Client: The target is nitrogen regulatory protein P-II from the Terrabacteria group: MAENMKALFVIVNAGFSEQIVEVAQKHGARGATVIPARGTGKKFVKVLGIQYEPEREILLSVVEDEIAHKIAADVKENYGKATPTNGLCFILPVSDYLFKD

The starting antibody Fv is: VH: QVQLVQSGAEVKKPGSSVKVSCKASGGSSNFYMTSWVRQAPGQGLEYLGYIAPIIDFDNYNEKFKGRVTITADKSTSTAYMELSSLRSEDTAVYYCARKVLWVPPGKPEPAVWGQGTMVTVSS VL: DVVMTQSPLSLPVTLGQPASISCRSSQSLLSRMGNNSLNWFQQRPGQSPRRLIYKGSIRASGVPDRFSGSGSGTDFTLKISRVEAEDVGVYYCMQDLRLPFTFGQGTKLEIK

In silico complex, binder last:
Amino acid sequence: MAENMKALFVIVNAGFSEQIVEVAQKHGARGATVIPARGTGKKFVKVLGIQYEPEREILLSVVEDEIAHKIAADVKENYGKATPTNGLCFILPVSDYLFKD
Amino acid sequence: QVQLVQSGAEVKKPGSSVKVSCKASGGSSNFYMTSWVRQAPGQGLEYLGYIAPIIDFDNYNEKFKGRVTITADKSTSTAYMELSSLRSEDTAVYYCARKVLWVPPGKPEPAVWGQGTMVTVSS
Amino acid sequence: DVVMTQSPLSLPVTLGQPASISCRSSQSLLSRMGNNSLNWFQQRPGQSPRRLIYKGSIRASGVPDRFSGSGSGTDFTLKISRVEAEDVGVYYCMQDLRLPFTFGQGTKLEIK
């Protein structure tokens, strides 16, 4: 059971993480953490010598592998790079340490 | 029981840099965020930034952008905060604080603070 | 930045009596998930801060039940039902919804 769990991360433009929470819930995610992010200095646009850091939000949900892939597919299809949400997903394995008492 | 142990107090000259370490012990997961907060003598708390190593994200309070670098070494469970171009107003106790990003439903969310590191900037 | 405003800044309290600290944010801290991204910290003299309350109302592990948090959106309250000598210190609210994370000015609780 624990070996089939994945950490799903969805990075979106600020203000759009609530849409992705709804998508995750639709596919069966029982919980999510939203992490505010403003970039790391690696993703910014210079304007007249002024550095801009794009504002992002990161949704983290630990879900079964099948659910993670359903959410990722939905985001890619409906909230991807060509949309205001600009969603990007990645899925990481989760050790069973997270499920110990 | 995660504990955070910070490096010792430092006395620095203006214009130099300081790097404070924050080592976690007690069997932490890799799903955490380490924040840095400072407190000038007699003053309130001021947020500096965070690092979340699992997603390779760090962020800094814009007030300190360009002077603060926050890094982590996963192999030693240690986070670092470096503040450059030090001024007398940077004299403060610097704290690290760790928060777990995810826990199973119904479990409490642990959070812990380091003991603090006094950094004194004087000529 | 989200501005966090605490009231009062100084709170003398008689031992055994209740205490109440207000925190107001310049923007709503309520997410669509129904969580308020509002924390309360206690800093006893000479010590590191300690989290008392998170998500507006959830007591952190090991925090006595005389501490409670309430409120939603922009207005939050920390209550101590019966103040004890060990409760002396400075109390801070903090929001962690929007970067940079910001603290209130602090409320110094003293026994009078």

What does the site look like?

Consultant: The heavy-chain loops cover a hydrophobic patch of target strands, including Phe9, Ile35, Ile58 and Leu60, and reach a helical stretch from Tyr97 to Phe99. The light chain meets Pro36 to Arg38 and the helix bearing Glu18 and Val21. Antibody residues carry H: or L:, target residues have no prefix, and numbering is sequential along each chain. All structures and binding changes here are computed, not measured.

Client: H:Leu101 rests on Ile35, and its backbone hydrogen-bonds to Thr33. Does H:Leu101Asn sacrifice binding strength?

Consultant: Yes, predicted strength drops. The mutant cannot be placed reliably, but a polar amide is presumably a poor partner for Ile35.

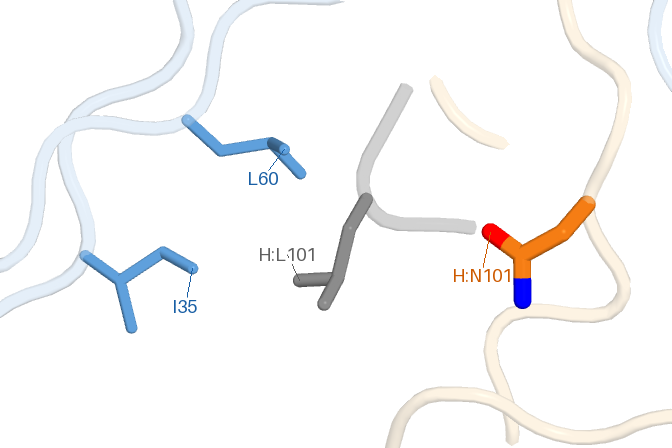
H:Leu101Asn overlaid on the earlier pose near Ile35 and Leu60, with the old side chain gray, the new one orange and target residues blue. Dashes in these pictures mark polar contacts in a single prediction; the description keeps to bonds found in a majority of the models.

Client: H:Ile55 touches Phe9, Ile58 and Phe90. Is H:Ile55Leu a favourable change?

Consultant: It is predicted to be neutral. Leucine loses Phe90 but keeps Phe9 and Ile58, apparently enough hydrophobic contact. Ties are not carried forward, so isoleucine stays.

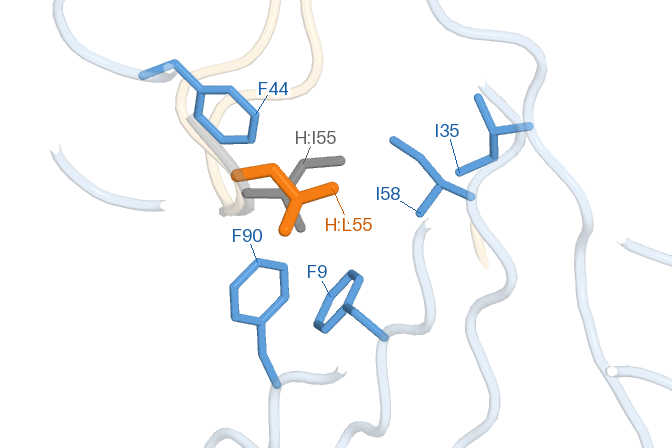
H:Ile55Leu among Phe9, Ile58 and Phe90.

Client: H:Ser29 lies against Tyr97, H:Leu101 against Ile35, and H:Trp102 against Val62 and Phe99. With H:Ser29Met + H:Leu101Ile + H:Trp102Ile, would binding suffer?

Consultant: Yes, predicted binding suffers badly. No dependable structure emerges. Losing the broad tryptophan ring may matter, but the mutations cannot be separated.

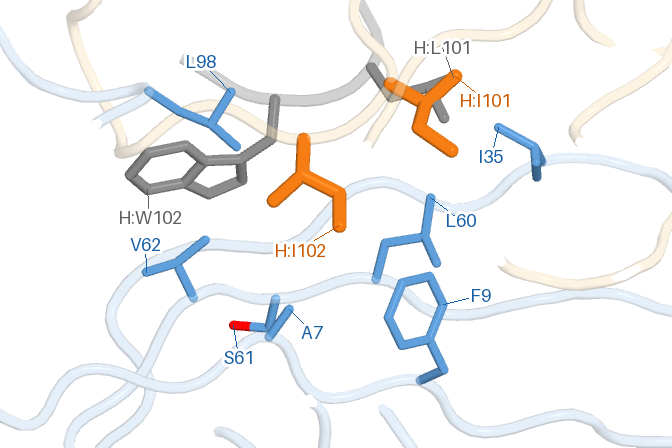
H:Trp102Ile and H:Leu101Ile near Ile35, Leu60, Val62 and Leu98.

Client: H:Ser29Tyr + H:Trp102Ile + L:Met33Tyr changes that same serine and tryptophan, plus a methionine touching Val21 and Ala32. Would it outcompete the best design so far?

Consultant: No, it is expected to lose by a wide margin. Its placement is uncertain. The shared H:Trp102Ile is a suspect, though neither triple isolates it.

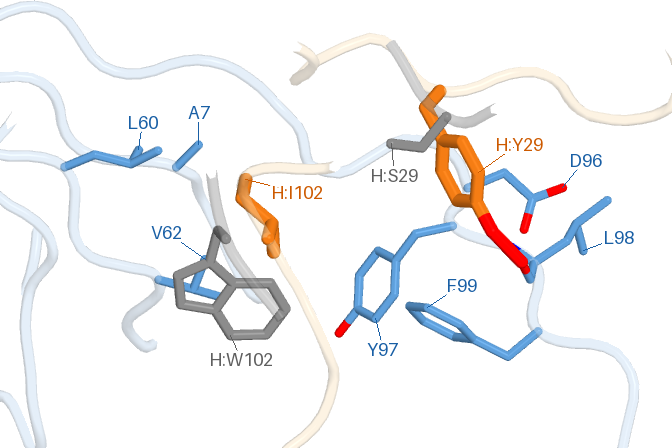
H:Trp102Ile and H:Ser29Tyr near Val62, Tyr97 and Phe99.

Client: How does H:Trp102Val alone, replacing the ring against Val62 and Phe99, change affinity?

Consultant: It probably lowers it, according to the prediction. The new contacts are unresolved, but valine is also hydrophobic, which suggests that the ring's size and shape matter.

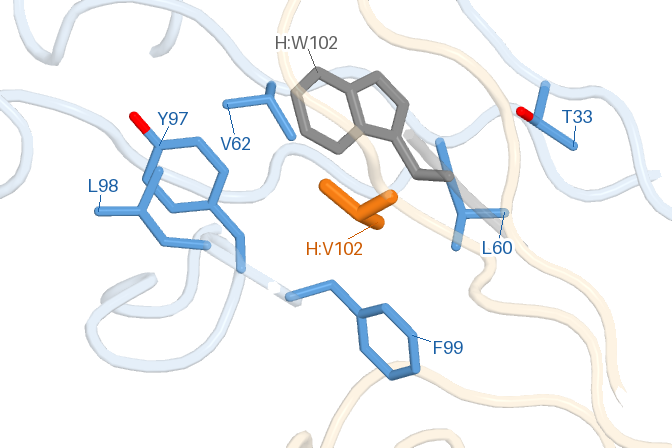
H:Trp102Val beside Leu60, Val62 and Phe99.

Client: H:Asn59 only grazes Ala37 and Arg38. Where does H:Asn59Gln land relative to the best design so far?

Consultant: On par, as modelled. The longer glutamine settles against both and hydrogen-bonds to the Arg38 backbone. The cost of ordering and desolvating a flexible amide may cancel that gain.

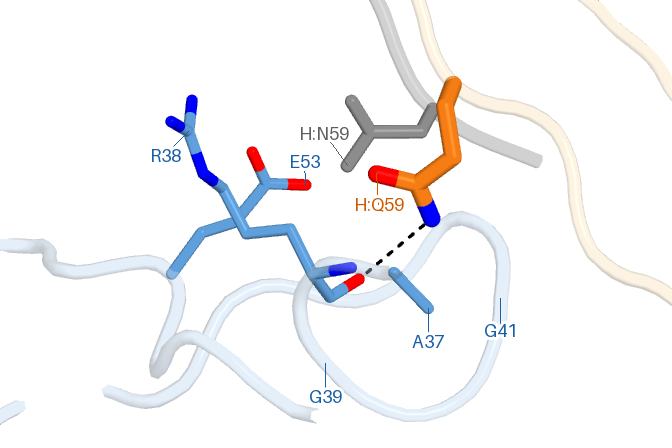
H:Asn59Gln beside Ala37 and Arg38.

Client: L:Leu99 lies along Pro36, Ala37 and Arg38. Does L:Leu99Phe sacrifice binding strength?

Consultant: No, computed strength is preserved. The ring only brushes Pro36 and Arg38, and the antibody shifts on the target, which perhaps accommodates the extra bulk.

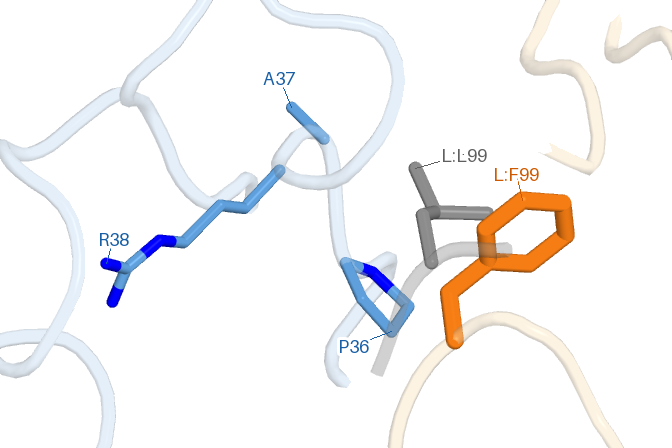
L:Leu99Phe with Pro36, Ala37 and Arg38.

Client: The backbone of H:Gly27 hydrogen-bonds to Tyr97. Could you say whether H:Gly27Ser is favourable?

Consultant: It is predicted to be neither favourable nor harmful. Serine makes no lasting target contact, so that hydrogen bond seems dispensable.

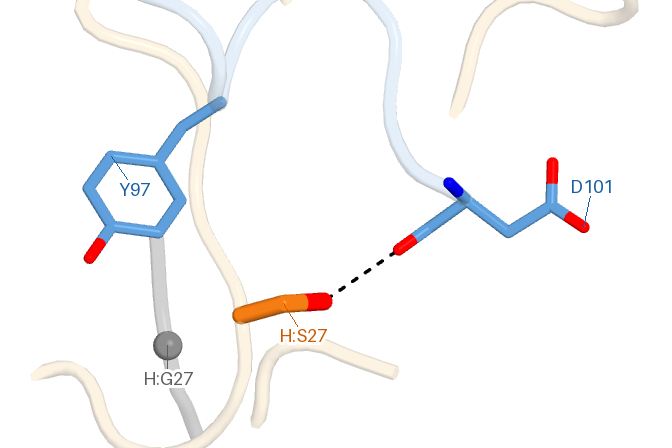
H:Gly27Ser near Tyr97 and Asp101.

Client: L:Ser31 has no consistent contact with the target. If L:Ser31Tyr were made, would binding suffer?

Consultant: No, it is expected to hold steady. Tyrosine hydrogen-bonds to Ser17 and leans on Glu18 and Val34, while L:Met33 loses Ala32. The gains and the loss may offset each other.

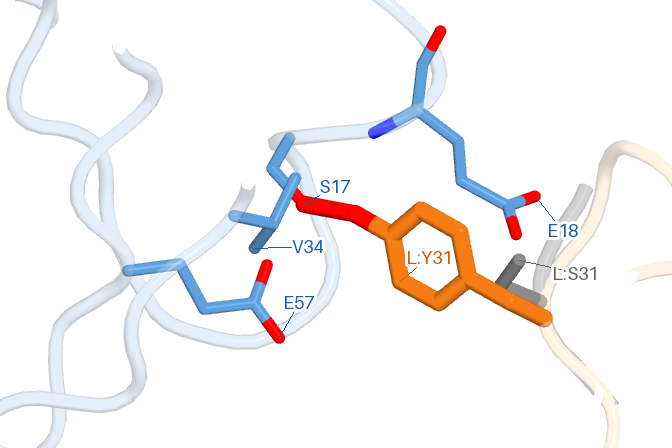
L:Ser31Tyr with Ser17, Glu18 and Val34.

Client: L:Met33 sits against Val21 and Ala32. Would L:Met33Gln outcompete the best design so far?

Consultant: Plausibly not; they look evenly matched in the model. Glutamine keeps only Val21, and its similar length may be sufficient here. The starting design remains the best so far.

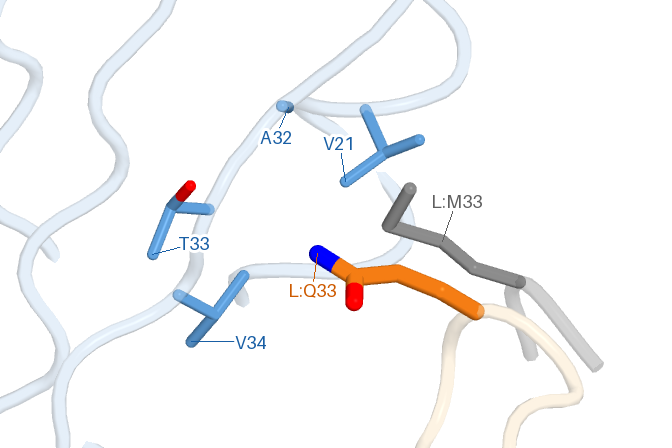
L:Met33Gln near Val21, Ala32 and Val34.

Client: H:Phe31 contacts Ala7, Leu60 and Leu98, while H:Leu101 and H:Trp102 cover Ile35, Val62 and Phe99. How does H:Phe31Met + H:Leu101Lys + H:Trp102Asp change affinity?

Consultant: Predicted affinity falls sharply. There is no trustworthy pose to inspect. Burying charges against a hydrophobic surface is probably costly, although no single mutation can be blamed.

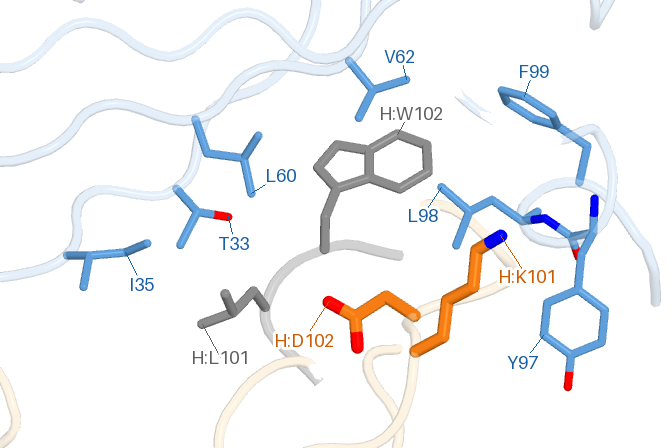
H:Trp102Asp and H:Leu101Lys overlaid on the earlier pose near Ile35, Val62 and Phe99.

Client: H:Phe57 touches Ala37, Thr40 and Ile58. Where does H:Phe57Ile land?

Consultant: Above the best design so far in predicted binding, so it is carried forward. Isoleucine keeps only Ile58, but H:Asn59 now sits against Ala37 and Arg38. Removing the ring may let the neighbouring part of the loop come closer.

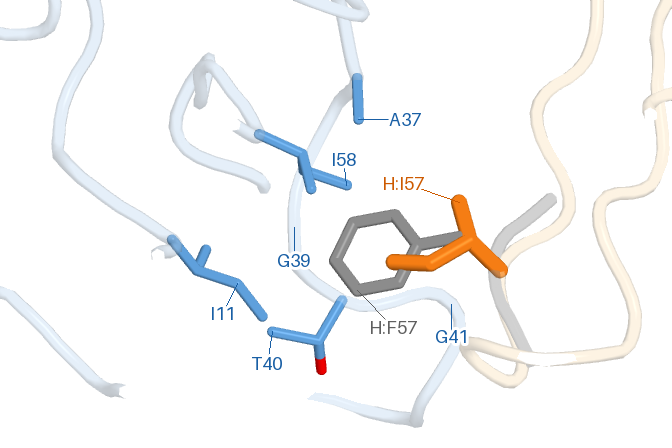
H:Phe57Ile among Ile11, Ala37, Thr40 and Ile58.

Client: In that design, H:Phe31 contacts Ala7, Phe9, Leu60 and Leu98. Does H:Phe31Tyr sacrifice binding strength?

Consultant: Yes, modelled binding weakens. Tyrosine gains a hydrogen bond to the Pro93 backbone but loses Leu60, and H:Trp102 trades Phe99 for Ala32. Fitting the hydroxyl seems to disturb hydrophobic packing by more than the bond repays.

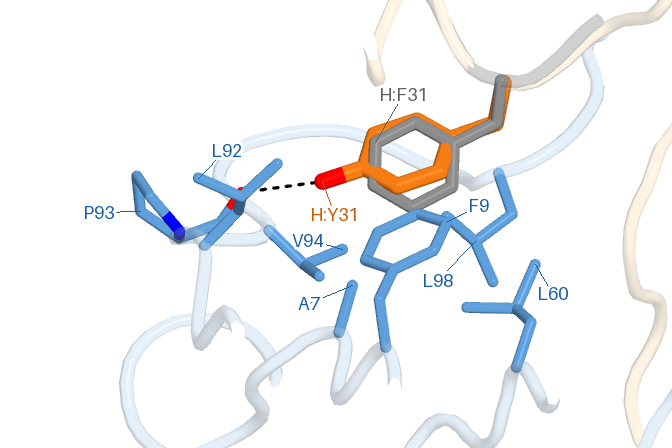
H:Phe31Tyr with Ala7, Phe9, Leu60, Pro93 and Leu98.

Client: Is H:Phe31Leu, replacing the same ring on the same patch, a favourable change?

Consultant: Yes, it is predicted to be favourable, and it joins H:Phe57Ile. Leucine keeps Ala7, Phe9 and Leu98 and exchanges Leu60 for Val94. Next door, H:Asn30 now touches Val94 and hydrogen-bonds to the backbones of Pro93 and Ser95, though H:Pro105 loses Arg30. A smaller hydrophobic residue probably lets the loop settle against the target's backbone.

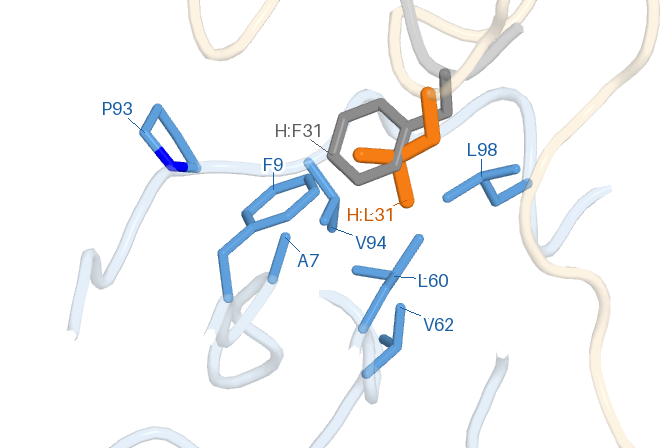
H:Phe31Leu with Ala7, Phe9, Val94 and Leu98.

Client: H:Ala52 makes no stable contact, H:Ile54 touches Phe9 and Leu92, and H:Asn59 meets Ala37 and Arg38, hydrogen-bonding to the latter's backbone. Would binding suffer with H:Ala52Ile + H:Ile54Val + H:Asn59Tyr?

Consultant: No, predicted binding actually improves, and all three are kept. H:Ile52 reaches Ile35, H:Val54 retains Phe9 and Leu92, and H:Tyr59 lies against Arg38 without the hydrogen bond. Elsewhere, H:Ile57 gains Ile11, H:Asn30 adds a hydrogen bond to Ser95, and H:Leu31 loses Val94. Filling the space over Ile35 may help, but the credit belongs to the set.

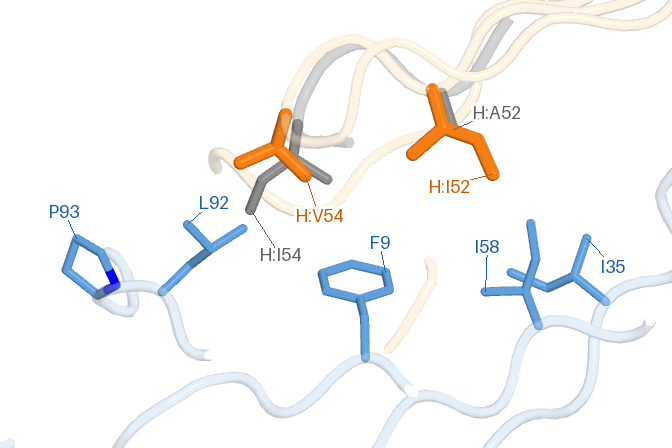
H:Ile54Val and H:Ala52Ile near Phe9, Ile35 and Leu92.

Client: L:Leu99 still lines Pro36 to Arg38, and its backbone now hydrogen-bonds to Arg38. Would L:Leu99Tyr outcompete the best design so far?

Consultant: No, it is predicted to lose heavily. Tyrosine retains only Pro36, and H:Asn30 loses hydrogen bonds to Ser95, suggesting a disturbance across the interface. Phenylalanine is tolerated in the starting design, so the cause could be the hydroxyl or a revised interface with less room for a ring.

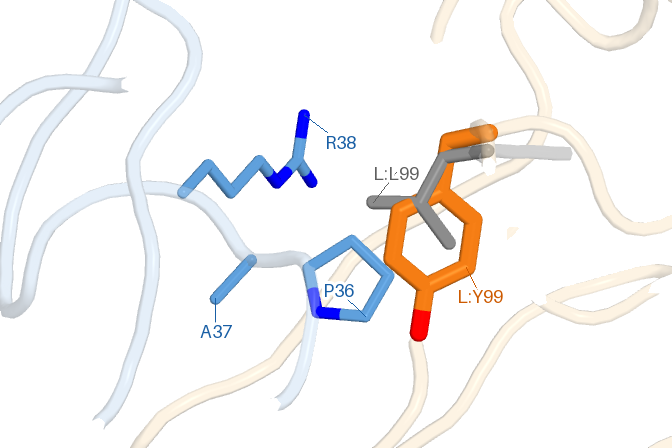
L:Leu99Tyr with Pro36, Ala37 and Arg38.

Client: L:Leu97 just skims Pro36. How does L:Leu97Tyr change affinity?

Consultant: Computed affinity is about unchanged, so leucine stays. Tyrosine hardly reaches Pro36 either, as befits a peripheral position. H:Asn30 loses a hydrogen bond to Ser95, H:Val54 loses Leu92 and H:Ile55 loses Phe90; the contacts do not explain why this costs so little.

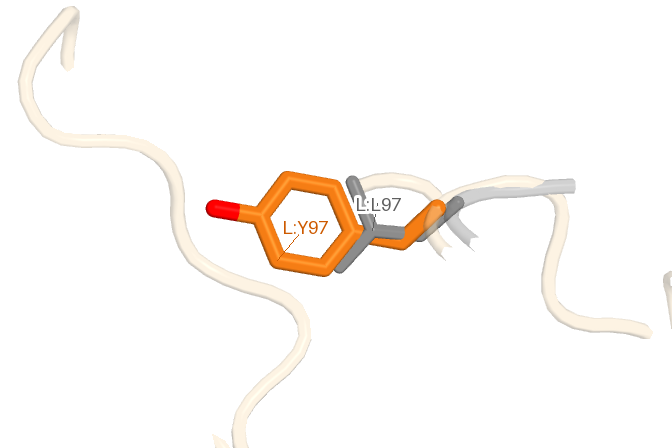
L:Leu97Tyr, with no target residue close enough to be drawn.

Client: Which design is best overall?

Consultant: The one carrying H:Phe31Leu + H:Ala52Ile + H:Ile54Val + H:Phe57Ile + H:Asn59Tyr. Its predicted binding is far better than that of the start, and its interface is modelled with confidence. Its sequence is: VH: QVQLVQSGAEVKKPGSSVKVSCKASGGSSNLYMTSWVRQAPGQGLEYLGYIIPVIDIDYYNEKFKGRVTITADKSTSTAYMELSSLRSEDTAVYYCARKVLWVPPGKPEPAVWGQGTMVTVSS VL: DVVMTQSPLSLPVTLGQPASISCRSSQSLLSRMGNNSLNWFQQRPGQSPRRLIYKGSIRASGVPDRFSGSGSGTDFTLKISRVEAEDVGVYYCMQDLRLPFTFGQGTKLEIK

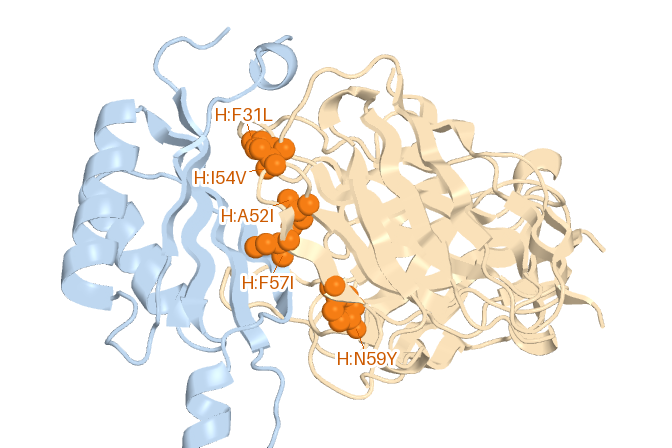
The whole final complex, with the target pale blue, the binder pale orange and side chains that differ from the start as orange spheres.

Client: What does this target want from a binder?

Consultant: The predictions favour aliphatic side chains fitted closely over its hydrophobic strands. H:Leu31 on Ala7, Phe9 and Leu98, and H:Ile57 on Ile11 and Ile58, each do better than phenylalanine. H:Ile52, H:Val54 and H:Tyr59 are supported as a group, and leucine can stand in for H:Ile55. Smaller is not always better: the model prefers the large H:Trp102 against Val62 and Phe99, beside a hydrophobic H:Leu101 on Ile35.

Around that core, the favoured design has H:Asn30 hydrogen-bonded to Pro93 and Ser95, and L:Leu99 along Pro36 to Arg38. The predictions argue against making H:Leu101 polar, shrinking H:Trp102, or putting tyrosine in place of H:Leu31 or L:Leu99. They give little reason to add a lone hydrogen bond, especially where it costs hydrophobic packing.